The target, a RING-type E3 ubiquitin transferase from a flowering plant: MENRTGLTYMNRKLSGLTVTDDSSSAFSDCNSDRSGEFPPSSSENRRLFLSRAAENPDDLIRYLVSHLDSSSSSVDEQKQAAMEIRLLTKDKPENRIKLARAGAIKPLISLVSSSDAQLQEHGVTAVLNLSLCDENKELIASSGAIKPLVRALKSGTPTAKENAACALLRLSQIEDNKIAIGRSGAIPHLVSLLETGGFRGKKDAATALYSLCSAKENKTRAVEAGVVKPLVELMADFDSNMVDKAAYVMNLLMSAAEAKPAVVEEGGVPVLVEIVEVGTQRQKEMGVSILLQLCEESVVYRTMVAREGAIAPVVALSQSSKSRAKLKAEALIEILRRPRQQQQQQQLDCNRI

The starting design, an 81-residue minibinder: SDEDEEIEKQGLDLLNALDDMELDIDDDDKDFAAVFNSFKDYAASLIDSGKATLEILKIFNEKMKELLEILDELQHKKRQE

Here is the predicted structure of the unmutated complex.
């Protein structure tokens, strides 16, 4: 209780942070992109309607939601409505709630399932925008978004895959959804995105996997889906800008029993020792954390890590670090120097006979 | 004790989550980064000194959620630009 004064100070600093949504250029870009898609009289009538609907925003919202329905609107009308919903929900959290209350969620999820790649991409992105509102996360999941998002993650355009991964990440911020997403088959496709995606896709996949793997059953799913291989490859590629993120995901997975032999099988020990030797301070500390977990209950892995030359760089880290990092480095040094004691104990036990 | 073990577990989980969030902070978001790092340093100080309680960790998790919402919004704006 005596630490509440510091928390009050931090609350004041947090309250000074605002995310401005003062961007009128989004509407300018939207108008410029759409003026050539319609006959002049049709474009003028649409602009006049949108101008009048902007004076009554609830009319605009109802208009857009009504145009998401494939039974009453052409694919081009659906694309236009979905794009406008993306723009309305990008910067204005109140619009995310209003669109959900107007019934946009289920029609947008239907667009996520569309065979038209552009319509799917708009649907995925609109669902992502709505998922930034905590109130919408449970409704989006209970409306059946998870499986369509997983299919978009598997076979969508590169942008749809990335945005589906982000949407699944946002839904996974609710604990029950972590279990549902894991059981939906998302994890193998996140591993594929981590392995073969561009930089943004790899980052999105790693972040989603970190969130999902806070649930124990999802750690097993990730290791079984082969996540350790691309994580080791990313940690080995110091130019990737993914070393830290991959190491944090790996560290989280180390509590799963099957992760330890997988790290060894995929050549992770030399990579981790090199990270501790030449990485940034943060990378070295995470590498020690992973190696410590690998070695805590395995004489075989201690021997491997010691033979790879880990002791000298871990000693150097223990001398240059403070707090938790120093303690982990010291614990690893002690463990790596145990094999002589264990060999002597085994010899003594055999000689008692 | 069981309470001391739970405090240590929750404290470590919180610090690991904050470290992961830090990787996603854009260098251009200097005001947010300053506030985030001040919070992380304060939380780490209390957790590492053994002065955190379960009540304090609950408050820290609530503040971390607030920071995550701001970070998510900052990243989201950049993704759609």
């Amino acid at each position: 209780m005596e630490n509440r004064t510091g928390l009050t100070y931090m609350n004041r600093k947090l309250s000074g942070l605002t995310v401005t949504d003062d961007s009128s250029s989004a509407f300018s870009d939207c108008n410029s992109d759409r003026s050539g898609e319609f006959p002049p009289s049709s474009s003028e009538n649409r602009r006049l309607f949108l101008s009048r609907a902007a004076e009554n925003p609830d009319d605009l919202i109802r208009y857009l939601v009504s145009h998401l329905d494939s039974s009453s609107s052409s694919v081009d009308e659906q694309k236009q409505a979905a794009m406008e919903i993306r723009l309305l929900t990008k910067d204005k959290p109140e619009n995310r709630i209003k669109l959900a209350r107007a019934g946009a969620i289920k029609p947008l999820i239907s667009l996520v399932s569309s065979s038209d790649a552009q319509l799917q991409e708009h649907g995925v992105t609109a669902v992502l925008n709505l998922s930034l509102c905590d109130e919408n996360k449970e409704l989006i999941a209970s409306s059946g978004a998870i499986k369509p998002l997983v299919r978009a993650l598997k076979s969508g355009t590169p942008t749809a895959k990335e945005n589906a991964a982000c949407a699944l990440l946002r839904l996974s911020q609710i604990e029950d959804n972590k279990i549902a997403i894991g059981r939906s088959g998302a994890i193998p496709h996140l591993v594929s995105l981590l392995e073969t995606g561009g930089f943004r896709g790899k980052k999105d996949a790693a972040t989603a996997l970190y969130s999902l793997c806070s649930a124990k059953e999802n750690k097993t799913r990730a290791v079984e889906a082969g996540v350790v291989k691309p994580l080791v490859e990313l940690m080995a590629d110091f130019d990737s800008n993914m070393v830290d993120k991959a190491a944090y995901v790996m560290n989280l997975l180390m509590s799963a029993a099957e992760a330890k032999p997988a790290v060894v099988e995929e050549g992770g020990v030399p990579v981790l020792v090199e990270i501790v030797e030449v990485g940034t301070q943060r990378q070295k500390e995470m590498g020690v954390s992973i190696l410590l977990q690998l070695c805590e209950e395995s004489v075989v892995y201690r021997t491997m890590v010691a033979r790879e030359g880990a002791i000298a760089p871990v000693v150097a880290l223990s001398q240059s670090s403070k707090s938790r990092a120093k303690l982990k480095a010291e614990a690893l040094i002690e463990i790596l120097r145990r094999p002589r004691q264990q060999q002597q104990q085994q010899q003594l036990d055999c000689n008692r006979i | 004790s069981d309470e001391d073990e739970e405090i240590e577990k929750q404290g470590l989980d919180l610090l690991n989550a904050l470290d992961d969030m830090e990787l996603d902070i854009d260098d251009d978001d200097k005001d947010f980064a300053a506030v985030f790092n001040s919070f992380k340093d304060y939380a780490a100080s209390l957790i590492d000194s053994g002065k955190a309680t379960l009540e304090i960790l609950k408050i820290f998790n609530e503040k971390m959620k607030e920071l995550l919402e701001i970070l998510d919004e900052l990243q989201h704006k950049k993704r759609q630009e």

The site is broad and mostly helical. Binder helix 1 lies against the target's Tyr210, Lys245, Tyr248 and Arg282. Helix 2 and the first part of helix 3 meet a largely nonpolar strip near the target's N-terminus, made of Leu7, Met10, Leu14 and Leu17. The rest of helix 3 runs across a more polar target surface that includes Lys90, Arg96, Asn129, Asp134, Arg170 and Asp204. All structures here are computer models, and every effect on binding is predicted from them rather than measured.

Each variant is compared with its parent, the best design up to that point.

Problem: E81Q turns the binder's last residue from glutamate into glutamine. What happens to predicted affinity?

Solution: It falls. Glu81 only grazes the target's Lys90, and with Gln81 the binder cannot be placed reliably on the target. The mutation removes a negative charge near a lysine, but so faint a contact does little to explain the result. The starting design remains the parent.

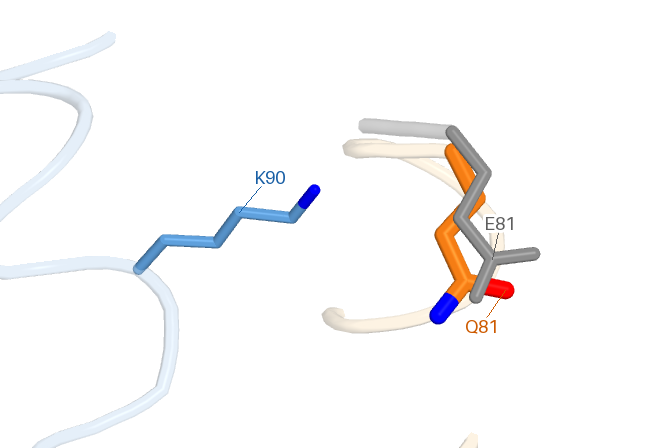
E81Q beside the target's Lys90, with the old side chain in gray, the new one in orange and the target in blue. Here and below, any dashes link polar atoms that lie close in one sampled model; some don't hold up in repeat predictions, and the text doesn't count them.

Problem: E69K reverses a charge on binder helix 3. How does this variant compare?

Solution: Predicted affinity rises. Glu69 sits close to the target's Asp134, putting negative charges side by side, whereas Lys69 forms a salt bridge with that same aspartate. The likely benefit is that one mutation both removes a repulsion and adds an attraction. E69K is carried forward.

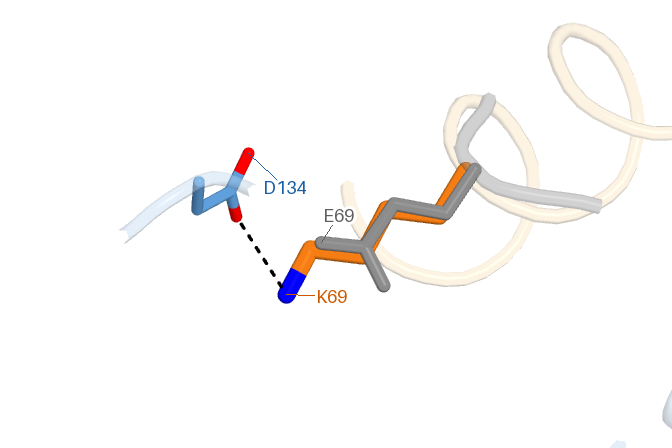
E69K next to the target's Asp134.

Problem: E73K makes the same reversal one turn further along helix 3. What is the effect?

Solution: Predicted affinity decreases sharply. The parent's Glu73 rests against the target's Val19 and forms a salt bridge with Arg96, although it also lies near the target's negative Asp91. The lysine variant has no dependable modelled pose. The pairing with Arg96 probably matters more than the repulsion from Asp91, and a lysine would face that arginine with a like charge. Glu73 stays.

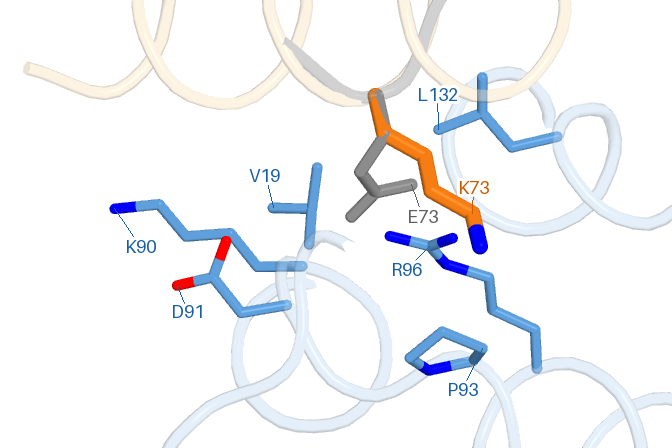
E73K overlaid on the parent's pose, among the target's Val19, Asp91 and Arg96.

Problem: E81Q is made at the binder's C-terminus, now in a parent that carries Lys69. Which way does the prediction go?

Solution: This time predicted affinity increases. Glu81 has no lasting contact in this parent, while Gln81 brushes the target's Lys90. Elsewhere, binder His76 gains packing against target Leu128, and binder Arg79 loses its packing against target Arg200. These small shifts do not explain why the same mutation has opposite effects in the two backgrounds, so glutamine cannot be called generally preferable here. E81Q joins E69K in the parent.

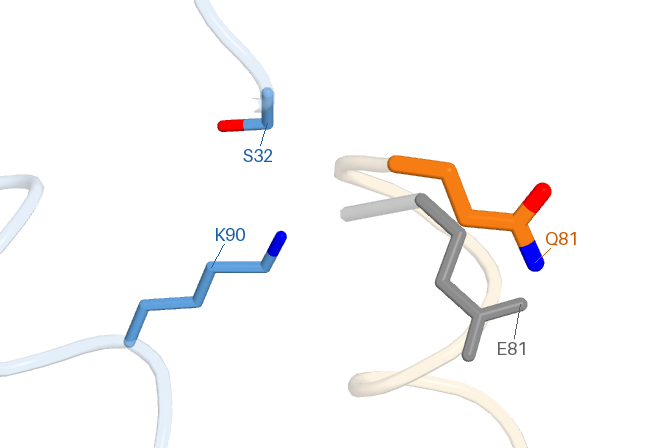
E81Q with the target's Ser32 and Lys90.

Problem: F39D replaces a phenylalanine on binder helix 2 with aspartate. What follows?

Solution: A large fall in predicted affinity. Phe39 lies against Met10 in the target's nonpolar strip, and with Asp39 no convincing complex emerges. An aromatic ring suits a methionine side chain, whereas a short carboxylate covers less surface and is costly to shield from water. That mismatch is the probable cause, and the parent keeps Phe39.

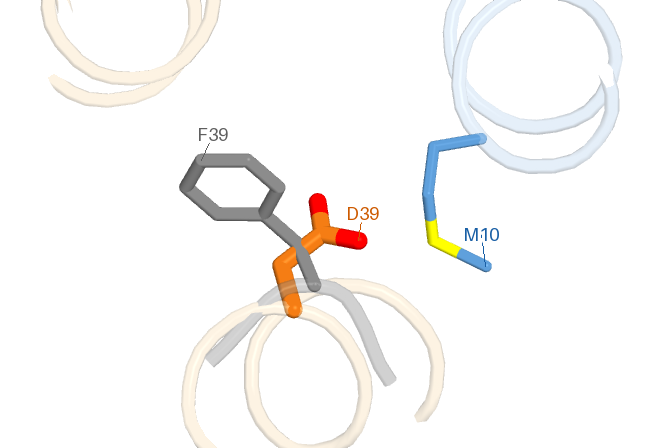
F39D superimposed on the parent's pose, beside the target's Met10.

Problem: L46W exchanges a leucine further along helix 2 for tryptophan. How does the binder fare?

Solution: Its predicted affinity falls steeply. Leu46 sits against the target's Asn3, while the placement of the tryptophan variant is too uncertain to assign contacts. Both side chains are hydrophobic, so size or shape is the likelier issue: the broad indole ring may not fit where leucine does. The mutation is dropped.

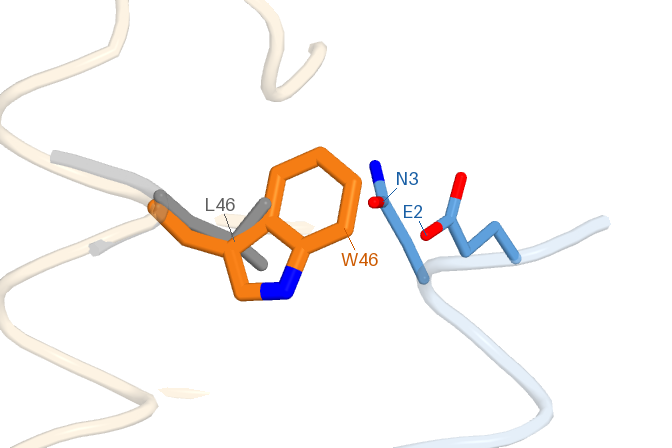
L46W laid over the parent's pose, near the target's Glu2 and Asn3.

Problem: L46I+L74M+K77R makes three conservative swaps, the first on helix 2 and the others on helix 3. What is their net effect?

Solution: Predicted affinity decreases. Ile46 loses the leucine's contact with target Asn3, and binder position 74 makes no consistent contact as either leucine or methionine. Lys77 only skims the target's Val19, Lys90 and Asp91, whereas Arg77 settles against Asp91, forming a salt bridge with it and a hydrogen bond to its backbone. Binder Arg79 also regains its packing against target Arg200.

Added contacts therefore do not guarantee a better prediction. Branched isoleucine may fit position 46 less well than leucine, but the three effects cannot be separated. None of the mutations is kept.

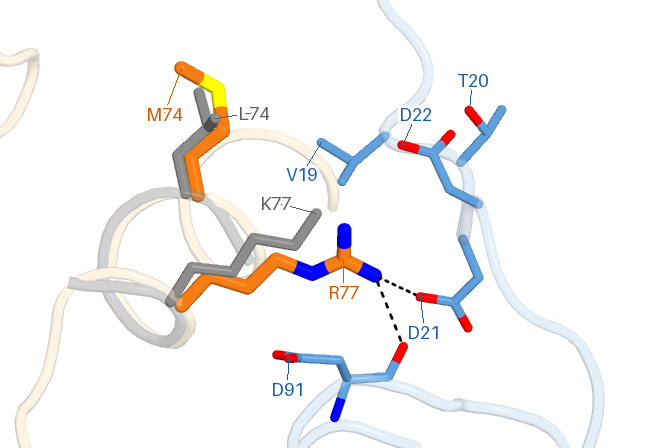
K77R and L74M, with the target's Val19, Asp21 and Asp91.

Problem: D31E+Q75I+R79Y lengthens an acidic side chain on helix 2 and puts isoleucine and tyrosine near the end of helix 3. Where does this variant stand?

Solution: Predicted affinity falls far below the parent's. Asp31 and Gln75 make only glancing contact with the target's Leu17 and Arg170, respectively. Arg79, despite lying near the target's positive Arg200, hydrogen-bonds to target Asn163 and forms a salt bridge with Asp204. The variant yields no trustworthy pose. Tyrosine cannot preserve that salt bridge, which is one plausible cause, though either of the other mutations could contribute. The parent is unchanged.

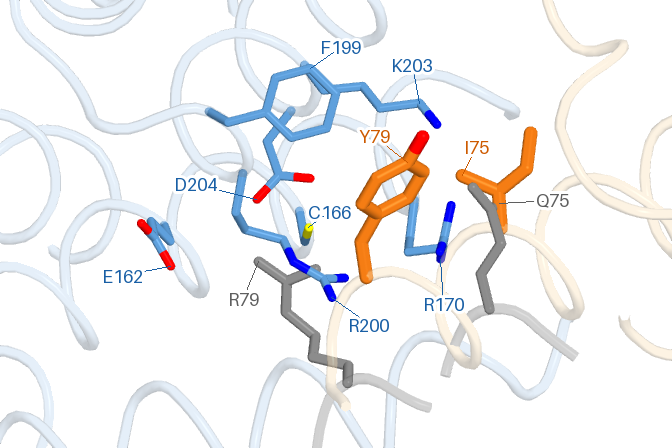
R79Y and Q75I overlaid on the parent's pose, near the target's Arg170, Arg200 and Asp204.

Problem: D20F swaps an aspartate on binder helix 1 for phenylalanine. What does the exchange do?

Solution: Predicted affinity holds about level. Asp20 touches the target's Tyr210 and forms a salt bridge with Lys245. Phe20 gives up the bridge but nestles among the target's Thr207, Tyr210, Lys245, Tyr248 and Val249. Further away, binder Arg79 gains packing against target Arg200, and binder Leu68 loses it against target Gln173. The wider nonpolar contact seems roughly to repay the lost charge pair. With no clear gain, the parent retains Asp20.

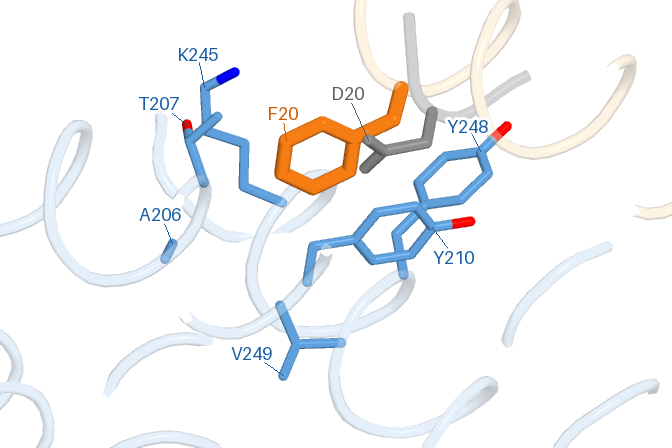
D20F among the target's Thr207, Tyr210, Lys245, Tyr248 and Val249.

Problem: D31I+F60W+I70E places isoleucine on helix 2, and tryptophan and glutamate on helix 3. How does the prediction respond?

Solution: There is a large decrease in predicted affinity. In the parent, Phe60 leans on target Leu7 and Ile70 on target Leu17, which Asp31 just reaches. The variant cannot be positioned with any certainty. Glu70 would bring a charge to a nonpolar contact, and Trp60 might crowd its neighbours, but the loss cannot be assigned to any one of the three mutations. All are discarded.

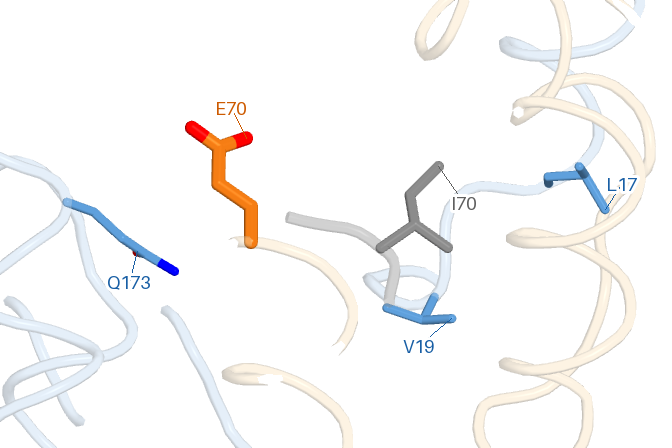
I70E superimposed on the parent's pose, with the target's Leu17, Val19 and Gln173.

Problem: L23M changes a leucine on binder helix 1 to methionine. What is the outcome?

Solution: Predicted affinity decreases greatly. Leu23 fits against the target's Asp244, Lys245 and Tyr248. Met23 keeps Lys245 and Tyr248, leaves Asp244, and reaches the target's Ala206, Thr207 and Tyr210, adding a backbone hydrogen bond with Lys245.

Its binder neighbours change partners too. Asp19 trades packing against target Tyr248 for a salt bridge with Arg324, and Asp20 trades its salt bridge with target Lys245 for a hydrogen bond to Tyr210. On helix 3, Leu68 loses target Gln173 while Arg79 gains packing against target Arg200. The longer side chain may draw helix 1 into a less favorable seating, although this mix of gains and losses does not clearly account for so large an effect. Leu23 stays.

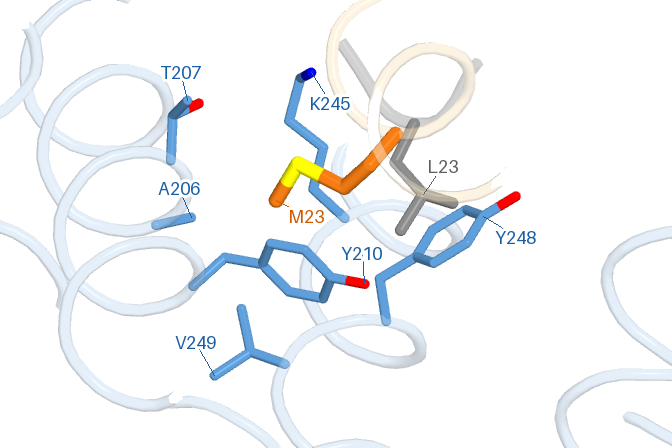
L23M with the parent laid onto the variant's pose, among the target's Thr207, Tyr210, Lys245 and Tyr248.

Problem: D24W+K40W+E73W replaces one charged residue on each binder helix with tryptophan. What results?

Solution: Predicted affinity falls by a wide margin. The parent's Asp24 and Glu73 form salt bridges with the target's Lys245 and Arg96, respectively. There are also like charges close together, with binder Lys40 near target Arg282 and Glu73 near target Asp91. No reliable complex is modelled for the variant. Losing the bridges and adding bulky rings probably outweighs any relief from repulsion, though the individual shares are unknown. The parent stands.

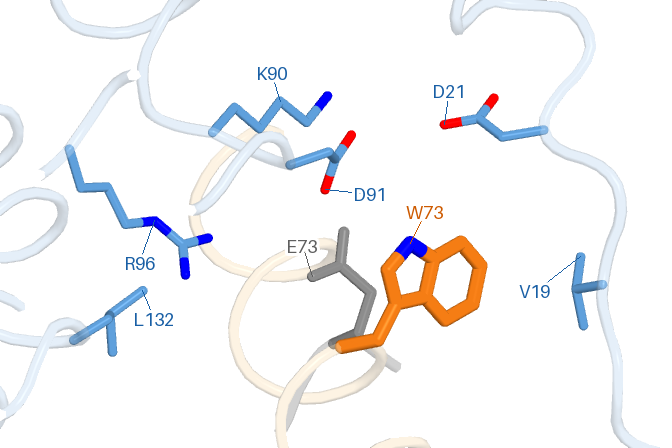
E73W with the target's Val19, Asp91, Arg96 and Leu132.

Problem: D31M puts methionine in place of aspartate early in helix 2. How does it compare with the parent?

Solution: Predicted affinity decreases steeply. Asp31 scarcely meets the target's Leu17, yet with Met31 the binder has no well-defined position on the target. The contacts do not explain this. Aspartate often stabilizes the start of a helix, so it may support the binder's own shape. The combinations containing D31E and D31I are compatible with that idea but do not test it separately. Asp31 is retained.

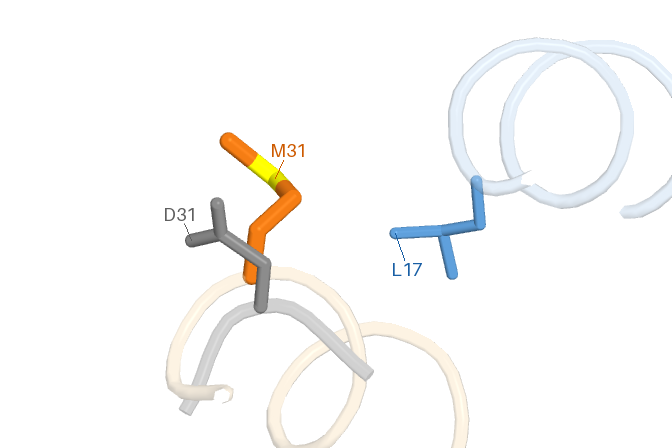
D31M overlaid on the parent's pose, beside the target's Leu17.

Problem: L15P+F39R+Q80K introduces proline on helix 1, arginine on helix 2 and lysine on helix 3. What do they do together?

Solution: Together they bring a large fall in predicted affinity. Leu15 and Gln80 lightly touch the target's Arg324 and Lys90, respectively, and Phe39 rests on target Met10. The variant's pose is unresolved. Proline can break a helix, Lys80 would approach another positive charge, and Arg39, like Asp39 earlier, would put a charge at a nonpolar contact. Any of these could contribute, and none is carried forward.

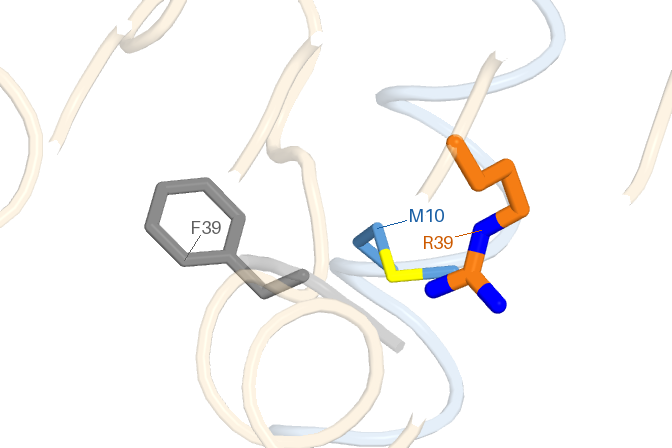
F39R laid over the parent's pose, next to the target's Met10.

Problem: D20F+V35T+H76N combines phenylalanine on helix 1, threonine on helix 2 and asparagine on helix 3. How does this variant fare?

Solution: Predicted affinity rises sharply. Phe20 again exchanges the aspartate's salt bridge for packing against the target's Thr207, Tyr210, Lys245, Tyr248 and Val249. Val35 touches target Lys13 and Leu17, whereas the similarly sized Thr35 touches Leu14 and Leu17. The smaller Asn76 gives up the histidine's packing against target Lys90, Leu128 and Asn129, but it preserves the hydrogen bonds to Asn129 and the Lys90 backbone, along with the Leu132 contact.

Elsewhere, binder Asp19 gains a hydrogen bond to target Tyr248, binder Leu23 loses contact with that ring, and binder Glu73 no longer sits close to target Asp91. Since D20F alone is about neutral in the same parent, the gain appears to need V35T, H76N or both, perhaps in concert with Phe20. All three are kept.

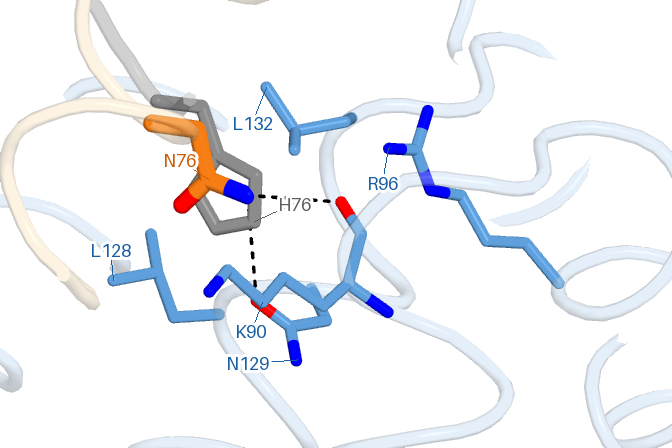
H76N among the target's Lys90, Leu128, Asn129 and Leu132.

The best design overall carries D20F+V35T+E69K+H76N+E81Q. Its predicted affinity is far above that of the start, and its interface is modelled with confidence.

Its sequence: SDEDEEIEKQGLDLLNALDFMELDIDDDDKDFAATFNSFKDYAASLIDSGKATLEILKIFNEKMKELLKILDELQNKKRQQ

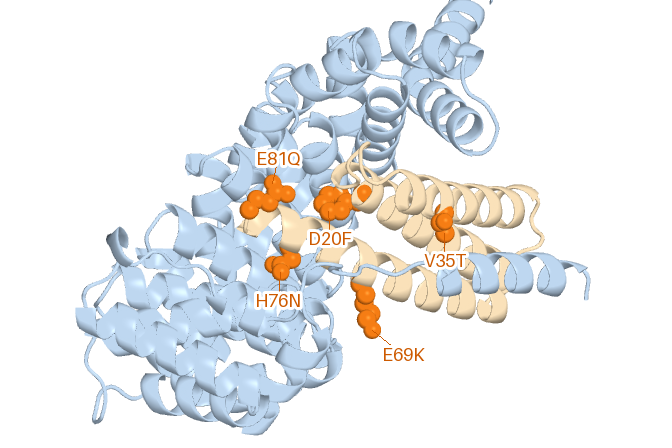
The whole final complex, with the target in pale blue, the binder in pale orange and the side chains that differ from the start as orange spheres.

Against this target, the predictions favor a binder that covers the N-terminal strip with nonpolar side chains: Phe39 and Tyr42 at target Met10, Ile59 and Phe60 at target Leu7, Leu67 at target Leu14, and Ile70 at target Leu17. Shape appears to count as well as hydrophobicity, since leucine is preferred to methionine at binder position 23 and to tryptophan at 46.

On the polar surfaces they favor complementary charges. The clearest cases are a positive residue at binder position 69 for target Asp134 and a negative one at 73 for target Arg96. The best design also pairs its Asp24, Asp72 and Arg79 with the target's Lys245, Arg170 and Asp204, respectively, though these are not tested singly. Binder position 20 accepts either aspartate or phenylalanine, and the best prediction combines the ring with a small threonine at 35 and a hydrogen-bonding asparagine at 76. The preference at position 81 depends on the background.

The predictions argue against a charge at binder position 39, a lysine at 73, or replacing Asp31, however slight its contact looks. They also disfavor the combinations that trade salt bridges for bulky aromatic rings, put proline in helix 1, or bring a charge to position 70.